User: The target is a YdhR family protein: MMELHSEWVEIMHIQVVTFSSDISRDDYEAMVLEGAPVWAAVPSLIIKHFVYNFEEHKFGGIYLWEDEESMQEYCKSDLFKSVIEHPAFSDHKSQIFEVHELGRIMQENK

The starting binder is a nanobody: QVQLVETGGGLVQPGGSLRLSCTASGFTFTHKFVTWYRQAPGKQRELVAVIWVRSGKTNYTDSVRGRFTISRDNTKNMVYLQMNSLKPEDTAVYYCNVGWLQSWGQGTQVTVSS

Here is the predicted structure of the unmutated complex.
């Protein structure tokens, strides 16, 4: 039974980080494969999508966080600094959205 | 456990040159990107140069472009940073890092002073 009294309810957050790069497809794929287990170990990160558009030279990550505090700790981390300050990347942008709990849907796996 | 060792630092006059080396034990650089960072007294650590070891592709921050050259020797499993035309503002402890590794070695001190 969930306790529903006056305790704080965590609000999930989506973080969208994008940047530009002339990285090759092979180098990008190597970077993603090495990075996947690193981000898998980040506390309270529900999922990260490594996203790419080679035609427009745009790349990034879309993160779903369990709570704001964990997201903010990540944003202060050396891991995040290494991404946004990486010499191969430029024009970084970061946007943060709160996830409305009443509108969440999830389809079952087939 | 992965270990990275930086060597080649020293005291040099403005306009001088140094070559830093990054060596690793326990793995090869072949499928990695290797990054040189530096940290000056009272400043945050900053990225300086990156090399994608397999392709040889490199990138540099503006402050070192044209003066520093990052390179690799896959037969010796080494990555280098050739620093030319050194300036006092290049004074820092220099570190190498591999991929998304979340730990740091001791680094190597570079001091540029007349």
């Amino acid at each position: 039974m969930m306790e529903l009294h006056s305790e704080w309810v965590e609000i999930m957050h989506i973080q969208v980080v994008t940047f530009s790069s002339d990285i090759s497809r092979d180098d990008y794929e190597a970077m993603v494969l090495e990075g996947a287990p690193v981000w898998a170990a980040v506390p309270s990160l529900i999922i990260k999508h490594f996203v790419y558009n080679f035609e427009e030279h745009k790349f990034g990550g879309i993160y779903l966080w369990e709570d704001e505090e964990s997201m903010q700790e990540y944003c202060k981390s050396d891991l995040f600094k290494s991404v946004i300050e990486h010499p191969a990347f430029s024009d970084h942008k970061s946007q943060i959205f709160e996830v409305h709990e009443l509108g969440r849907i999830m389809q079952e796996n087939k | 456990q992965v270990q990275l060792v930086e060597t080649g630092g020293g005291l040099v006059q403005p306009g001088g040159s140094l070559r830093l080396s990054c060596t690793a034990s326990g793995f090869t650089f072949t499928h990695k990107f290797v990054t040189w960072y530096r940290q000056a007294p009272g400043k945050q650590r900053e990225l300086v140069a990156v090399i994608w070891v397999r392709s040889g592709k490199t990138n540099y921050t503006d402050s070192v472009r044209g003066r520093f050259t990052i390179s690799r020797d896959n037969t010796k499993n080494m990555v280098y940073l050739q620093m030319n035309s050194l300036k006092p503002e290049d004074t820092a402890v220099y570190y190498c890092n591999v991929g998304w590794l979340q730990s740091w070695g001791q680094g190597t001190q570079v001091t540029v002073s007349s």

Where do they meet?

Expert: At a mostly helical site on the target, with acidic Asp26, Asp27 and Glu34, hydrophobic Met31, Val38 and Trp39, and a stretch from Leu79 into the His86–Ala88 loop. Numbering is sequential along each chain, not by an antibody scheme. All structures and changes in binding here are computed, not measured.

User: Binder Asn59, in CDR2, rests against target Pro87 and Ala88. What is the outcome of N59H?

Expert: A predicted improvement, so this mutant becomes the working design. His59 keeps both contacts, while binder Trp52 gains target His86, Ala88 and a hydrogen bond to the Asp27 backbone. The histidine ring may fit the loop more snugly.

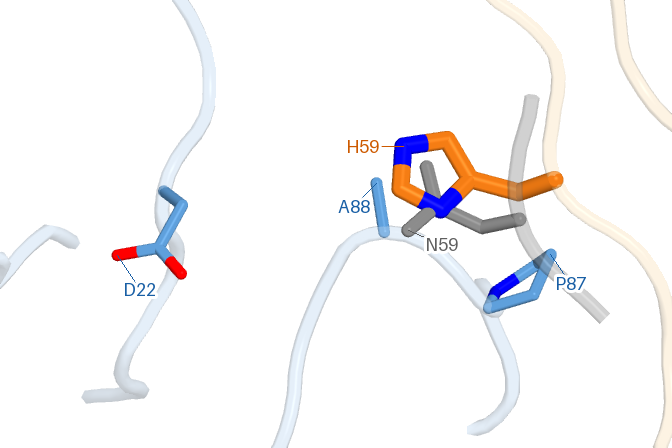
N59H, with the old side chain gray, the new one orange, and target Asp22, Pro87 and Ala88 blue. Throughout, dashed lines are the polar contacts of just the one model drawn; the discussion ignores those that don't recur across predictions.

User: Binder Trp52 also touches target Ile23 and Met31, and binder Ser55 hydrogen-bonds to target Asp27. Is W52K+S55H worse than the working design?

Expert: Yes, it is predicted to be far worse. No reliable pose emerges. Losing the aromatic packing or the hydroxyl could be responsible.

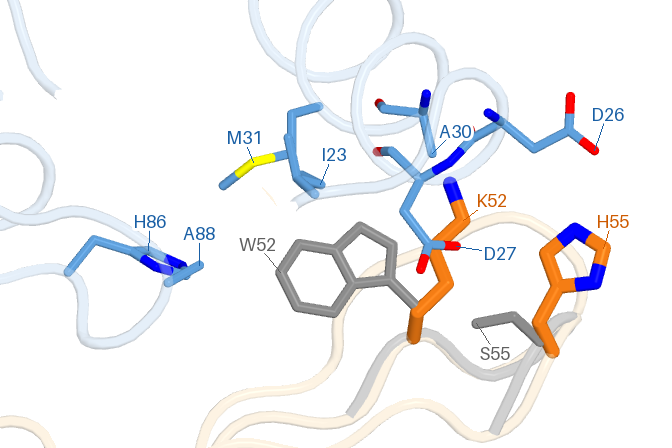
W52K+S55H overlaid on the earlier pose, near target Ile23, Asp27 and Met31.

User: Binder Phe33, in CDR1, lies against target Met31 and Glu34. True or false: F33I+S55R, which also replaces the serine bonded to target Asp27, outperforms the working design.

Expert: False, it is expected to fall far short. Its placement is uncertain, and neither mutation can be blamed separately.

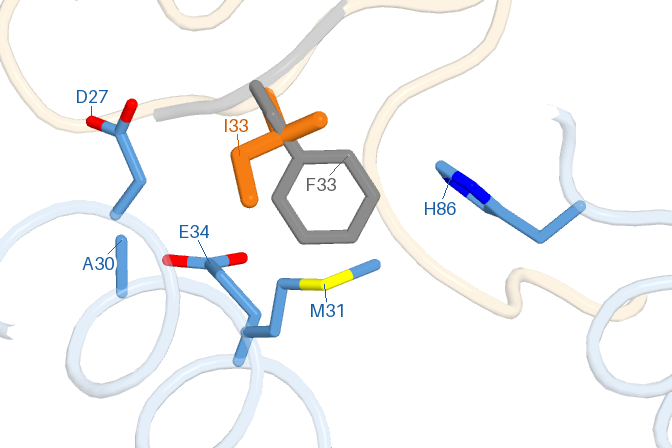
F33I overlaid on the earlier pose, near target Ala30, Met31 and Glu34.

User: If W52F were the only difference, shrinking the ring that spans target Met31 and His86, would binding stay the same?

Expert: No, predicted binding increases, and the mutation is kept. Phe52 still touches target Ile23, Asp27 and Met31, but loses His86, Ala88 and the backbone hydrogen bond. Binder Val50 gains target Pro87, so perhaps the smaller ring lets its neighbors settle closer.

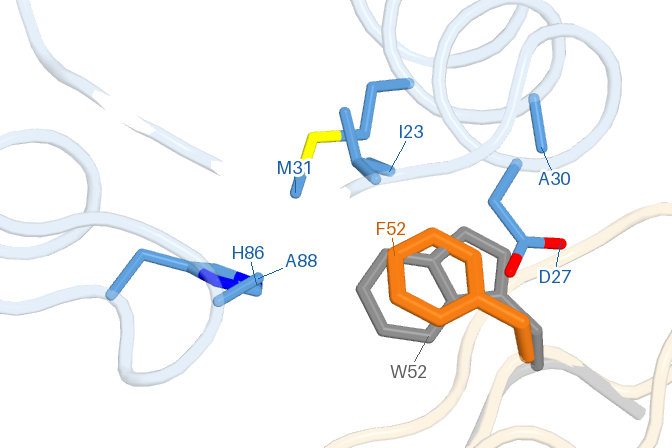
W52F beside target Ile23, Asp27, Met31 and His86.

User: Binder Phe52 covers target Ile23, Asp27 and Met31, while binder Arg54 only grazes target Asp26. What happens with F52L+R54Q?

Expert: Computed binding drops sharply. There is no trustworthy pose, though the lost ring is a plausible cause.

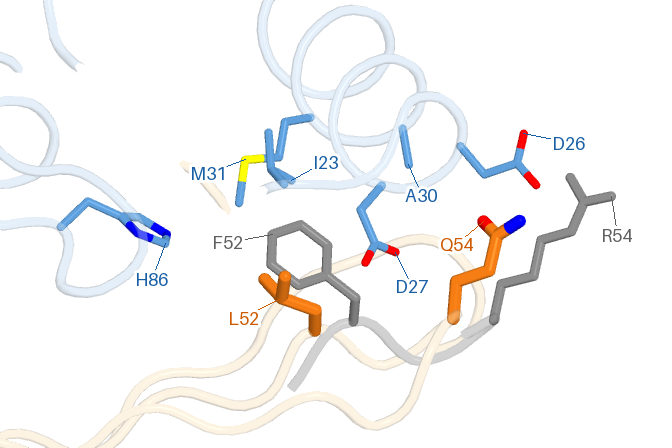
F52L+R54Q beside target Asp26, Asp27 and Met31.

User: Binder Lys32, in CDR1, forms a salt bridge with target Glu34. Is K32R favorable?

Expert: It is predicted to be about neutral, so lysine stays. Arginine makes the same contact and bridge, suggesting that either positive side chain serves.

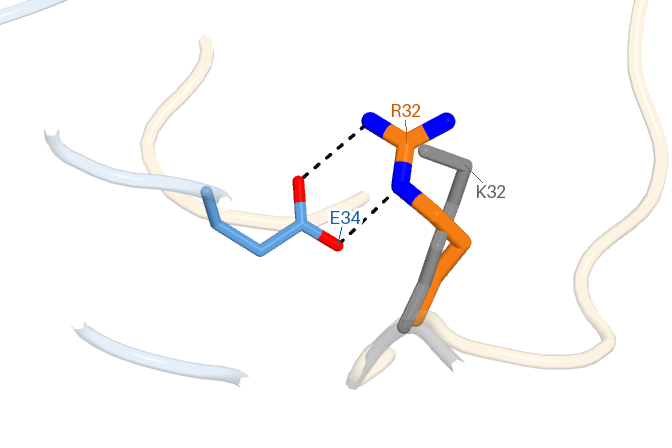
K32R beside target Glu34.

User: Binder Ser55 bonds to target Asp27, and Gly99 in CDR3 brushes target Glu34. What comes of S55A+G99N?

Expert: A large predicted reduction. The model cannot place this mutant reliably. Alanine lacks the hydroxyl and asparagine adds bulk, and either might hurt.

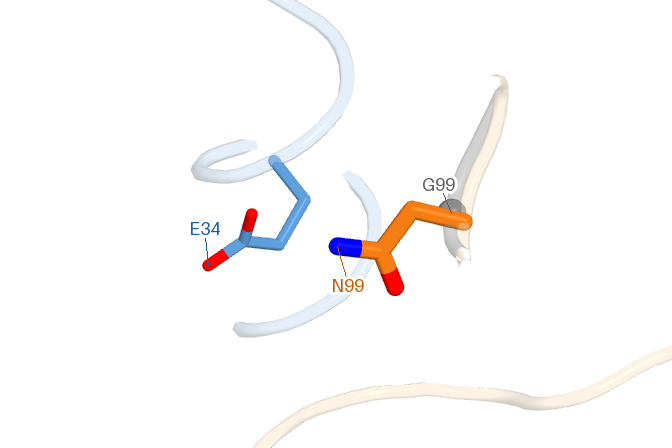
G99N beside target Glu34.

User: K32R+S55T changes the binder's partners for target Glu34 and Asp27. Is it worse than the working design?

Expert: No, it is predicted to be better, and both mutations carry forward. Arg32 keeps the bridge, and Thr55 keeps the hydrogen bond while adding packing against target Asp27. Binder Phe52 loses target Ile23. Since K32R alone is neutral, threonine's extra methyl probably helps, possibly together with arginine.

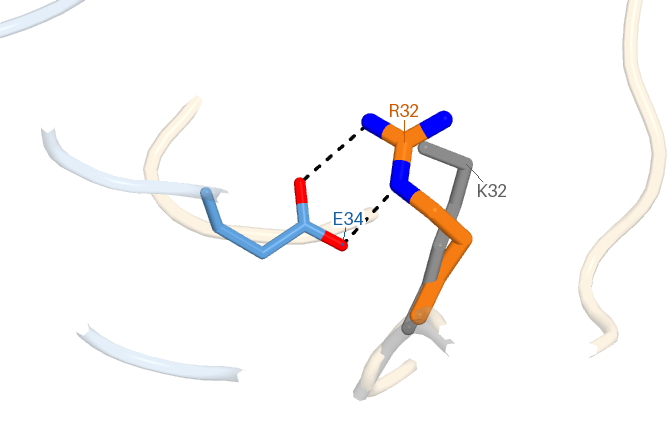
The K32R mutation of this pair, beside target Glu34.

User: Binder Phe33 now touches target Ala30, Met31 and Glu34, and binder Arg54 skims target Asp26. True or false: F33W+R54P beats the working design.

Expert: False, modelled binding is much weaker. No dependable pose results. Tryptophan may be too large here, or proline may distort CDR2.

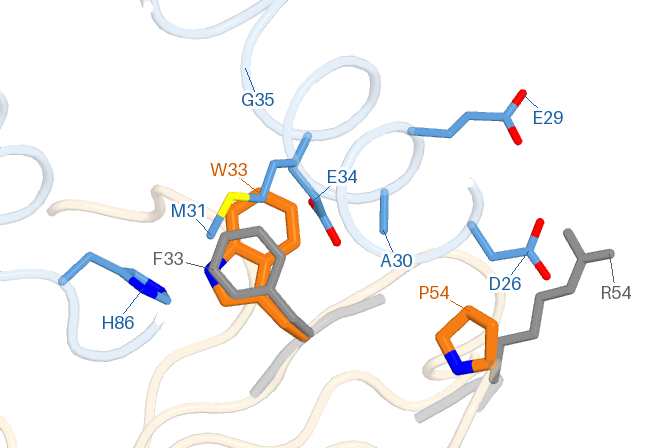
F33W+R54P overlaid on the earlier pose, near target Asp26, Met31 and Glu34.

User: Binder Thr55 presses against target Asp27 and hydrogen-bonds to it. With T55K alone, is binding unchanged?

Expert: No, it is predicted to fall steeply. Lys55 trades those contacts for a salt bridge with target Asp26, and binder Phe33 loses target Ala30. A complementary charge apparently cannot replace the short, well-placed hydroxyl.

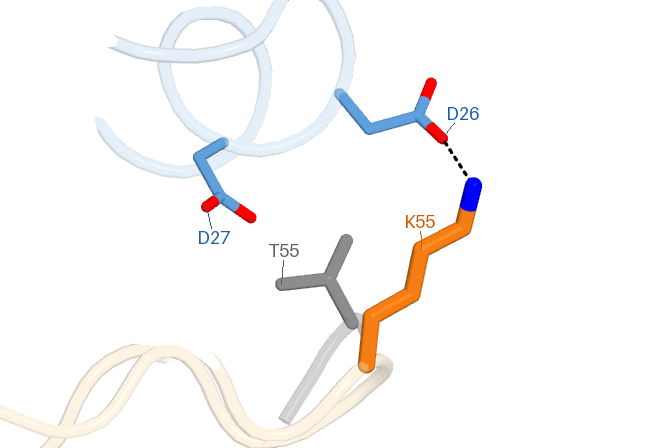
T55K beside target Asp26 and Asp27.

User: Trp100 in CDR3 hydrogen-bonds to the target's Met31 backbone and nestles among its Met31, Glu34, Gly35, Val38, Trp39, Ser82, Val83 and His86. What happens with T55H+W100L, which also replaces the threonine at target Asp27?

Expert: Expected binding decreases greatly, and the pose is unresolved. Leucine probably underfills the pocket, and its side chain cannot donate that hydrogen bond, but His55 may also contribute.

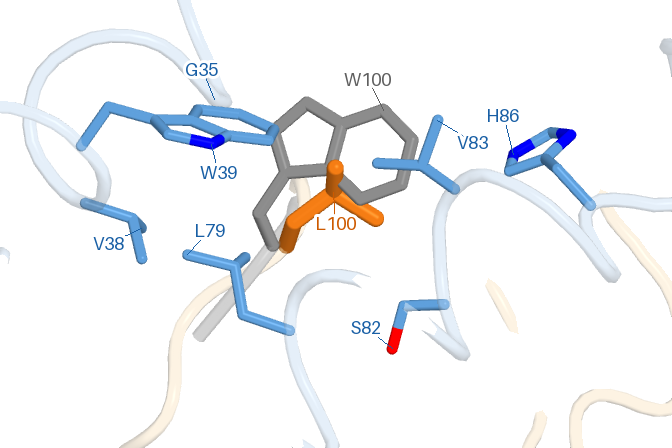
W100L among target Val38, Trp39, Val83 and His86.

User: Binder Arg32 pairs with target Glu34, and Val50 in CDR2 sits against target His86 and Pro87. Is R32K+V50W favorable?

Expert: No, the prediction is strongly unfavorable. No convincing pose appears. Lysine is tolerated at position 32 in earlier designs, so crowding by tryptophan seems the likelier cause.

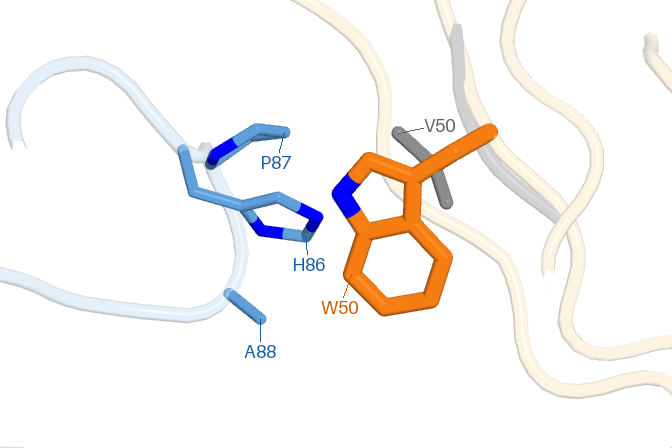
V50W overlaid on the earlier pose, near target His86, Pro87 and Ala88.

User: Binder Gly99 scarcely reaches target Glu34. What is the outcome of G99A?

Expert: A large loss in predicted binding. Ala99 presses on target Glu34, binder Phe33 loses target Ala30 and Glu34, and binder Phe52 regains target Ile23. Even one methyl seems to disturb the fit against this helix.

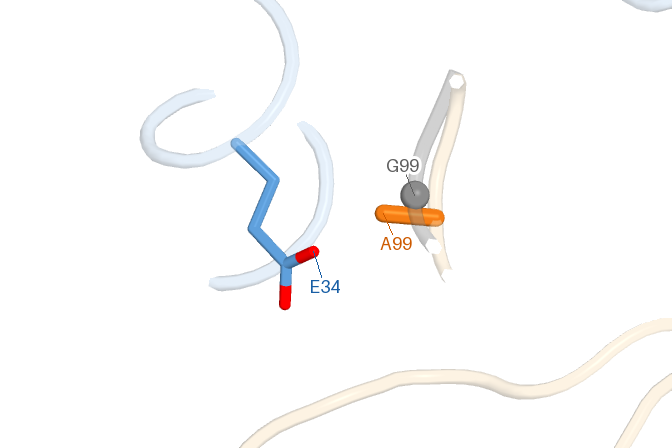
G99A beside target Glu34.

User: R32K+G99D changes both the arginine bridging to target Glu34 and the glycine grazing it. Is this mutant worse?

Expert: Yes, far worse by prediction. Lys32 keeps the bridge, but Asp99 puts a negative charge against target Glu34, and binder Phe33 loses the same two contacts. Gains elsewhere, including a bridge from binder Arg54 to target Asp26, do not compensate. Crowding is again likely, with repulsion added.

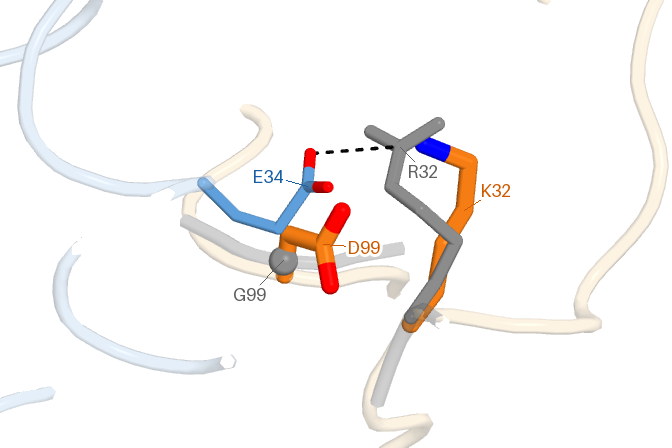
R32K+G99D beside target Glu34.

User: True or false: R32E, reversing the binder charge paired with target Glu34, outperforms the working design.

Expert: False, it is expected to underperform. Glu32 still touches target Glu34, but like charges now replace the salt bridge, which probably explains the decline.

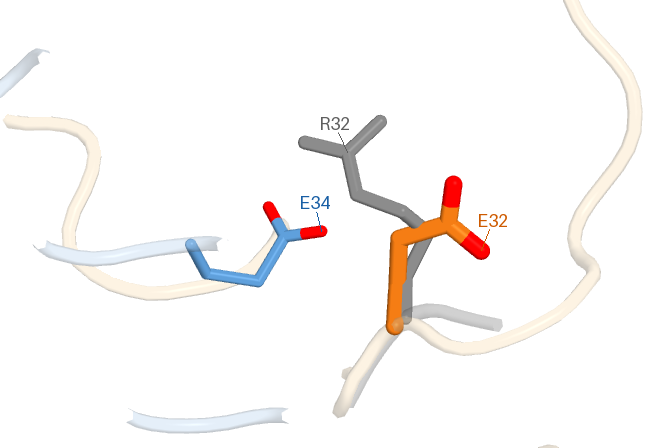
R32E beside target Glu34.

User: Val34 in CDR1 has no lasting target contact, and Leu101 in CDR3 just brushes target Val38. Would V34N+L101G leave binding the same?

Expert: No, computed binding increases, and both mutations are kept. Neither new residue touches the target steadily. Binder Arg32 gains target Ala30, Leu33 and a backbone hydrogen bond with Glu34, while binder Gln44 loses its hydrogen bond to target Lys81. The loops may settle differently, but the contacts do not show which mutation helps.

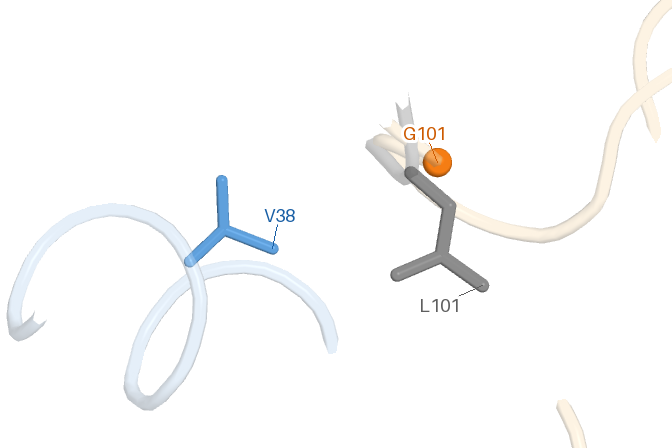
L101G beside target Val38.

User: Binder Phe52 now rests on target Asp27, Ala30 and Met31. What happens with F52L?

Expert: Predicted binding decreases sharply. Leu52 keeps target Asp27 and Met31 but loses Ala30, as does binder Phe33. Binder Trp100 and Gln102 both lose target Leu79. The flat ring may help seat the whole interface.

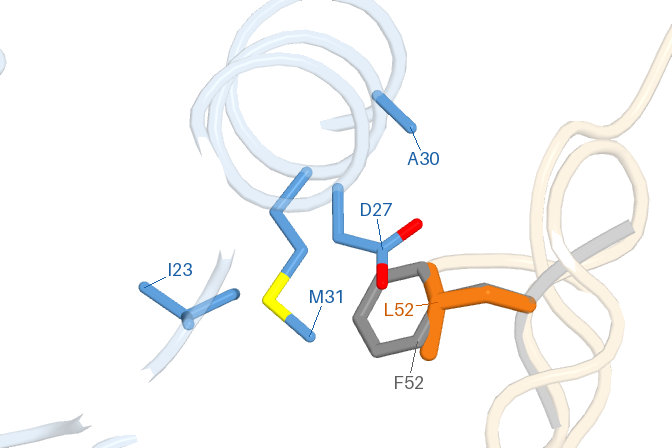
F52L beside target Asp27, Ala30 and Met31.

User: Which design is best overall?

Expert: The one carrying K32R+V34N+W52F+S55T+N59H+L101G, with a confidently modelled interface and far better predicted binding than the start: QVQLVETGGGLVQPGGSLRLSCTASGFTFTHRFNTWYRQAPGKQRELVAVIFVRTGKTHYTDSVRGRFTISRDNTKNMVYLQMNSLKPEDTAVYYCNVGWGQSWGQGTQVTVSS

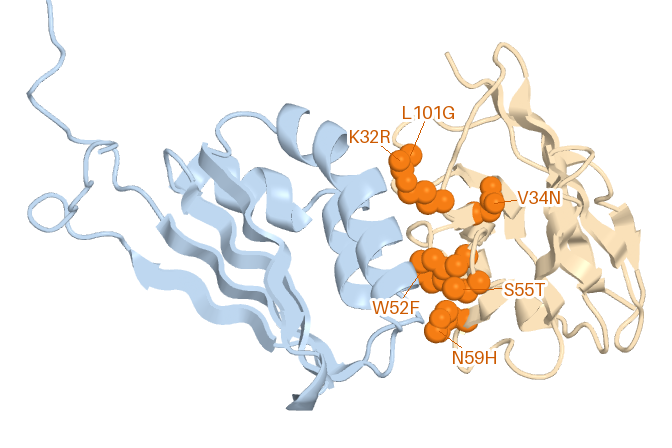
The final complex, with the target pale blue, the binder pale orange and the changed side chains as orange spheres.

User: What does this target want from a binder?

Expert: The predictions favor aromatic packing around target Met31, supplied by binder Phe33, Phe52 and Trp100. At position 52, phenylalanine beats both tryptophan and leucine. The case for the other two rests on their contacts and on paired mutations.

They also favor a positive residue at binder position 32 for target Glu34, a small hydroxyl side chain at 55 for target Asp27, probably best as threonine, and histidine at 59 against target Pro87 and Ala88. Binder Asn34 and Gly101 help as a pair, apparently indirectly.

The predictions argue against a negative charge at binder position 32, lysine at 55, anything larger than glycine at 99 and, less certainly, a bulky ring at 50.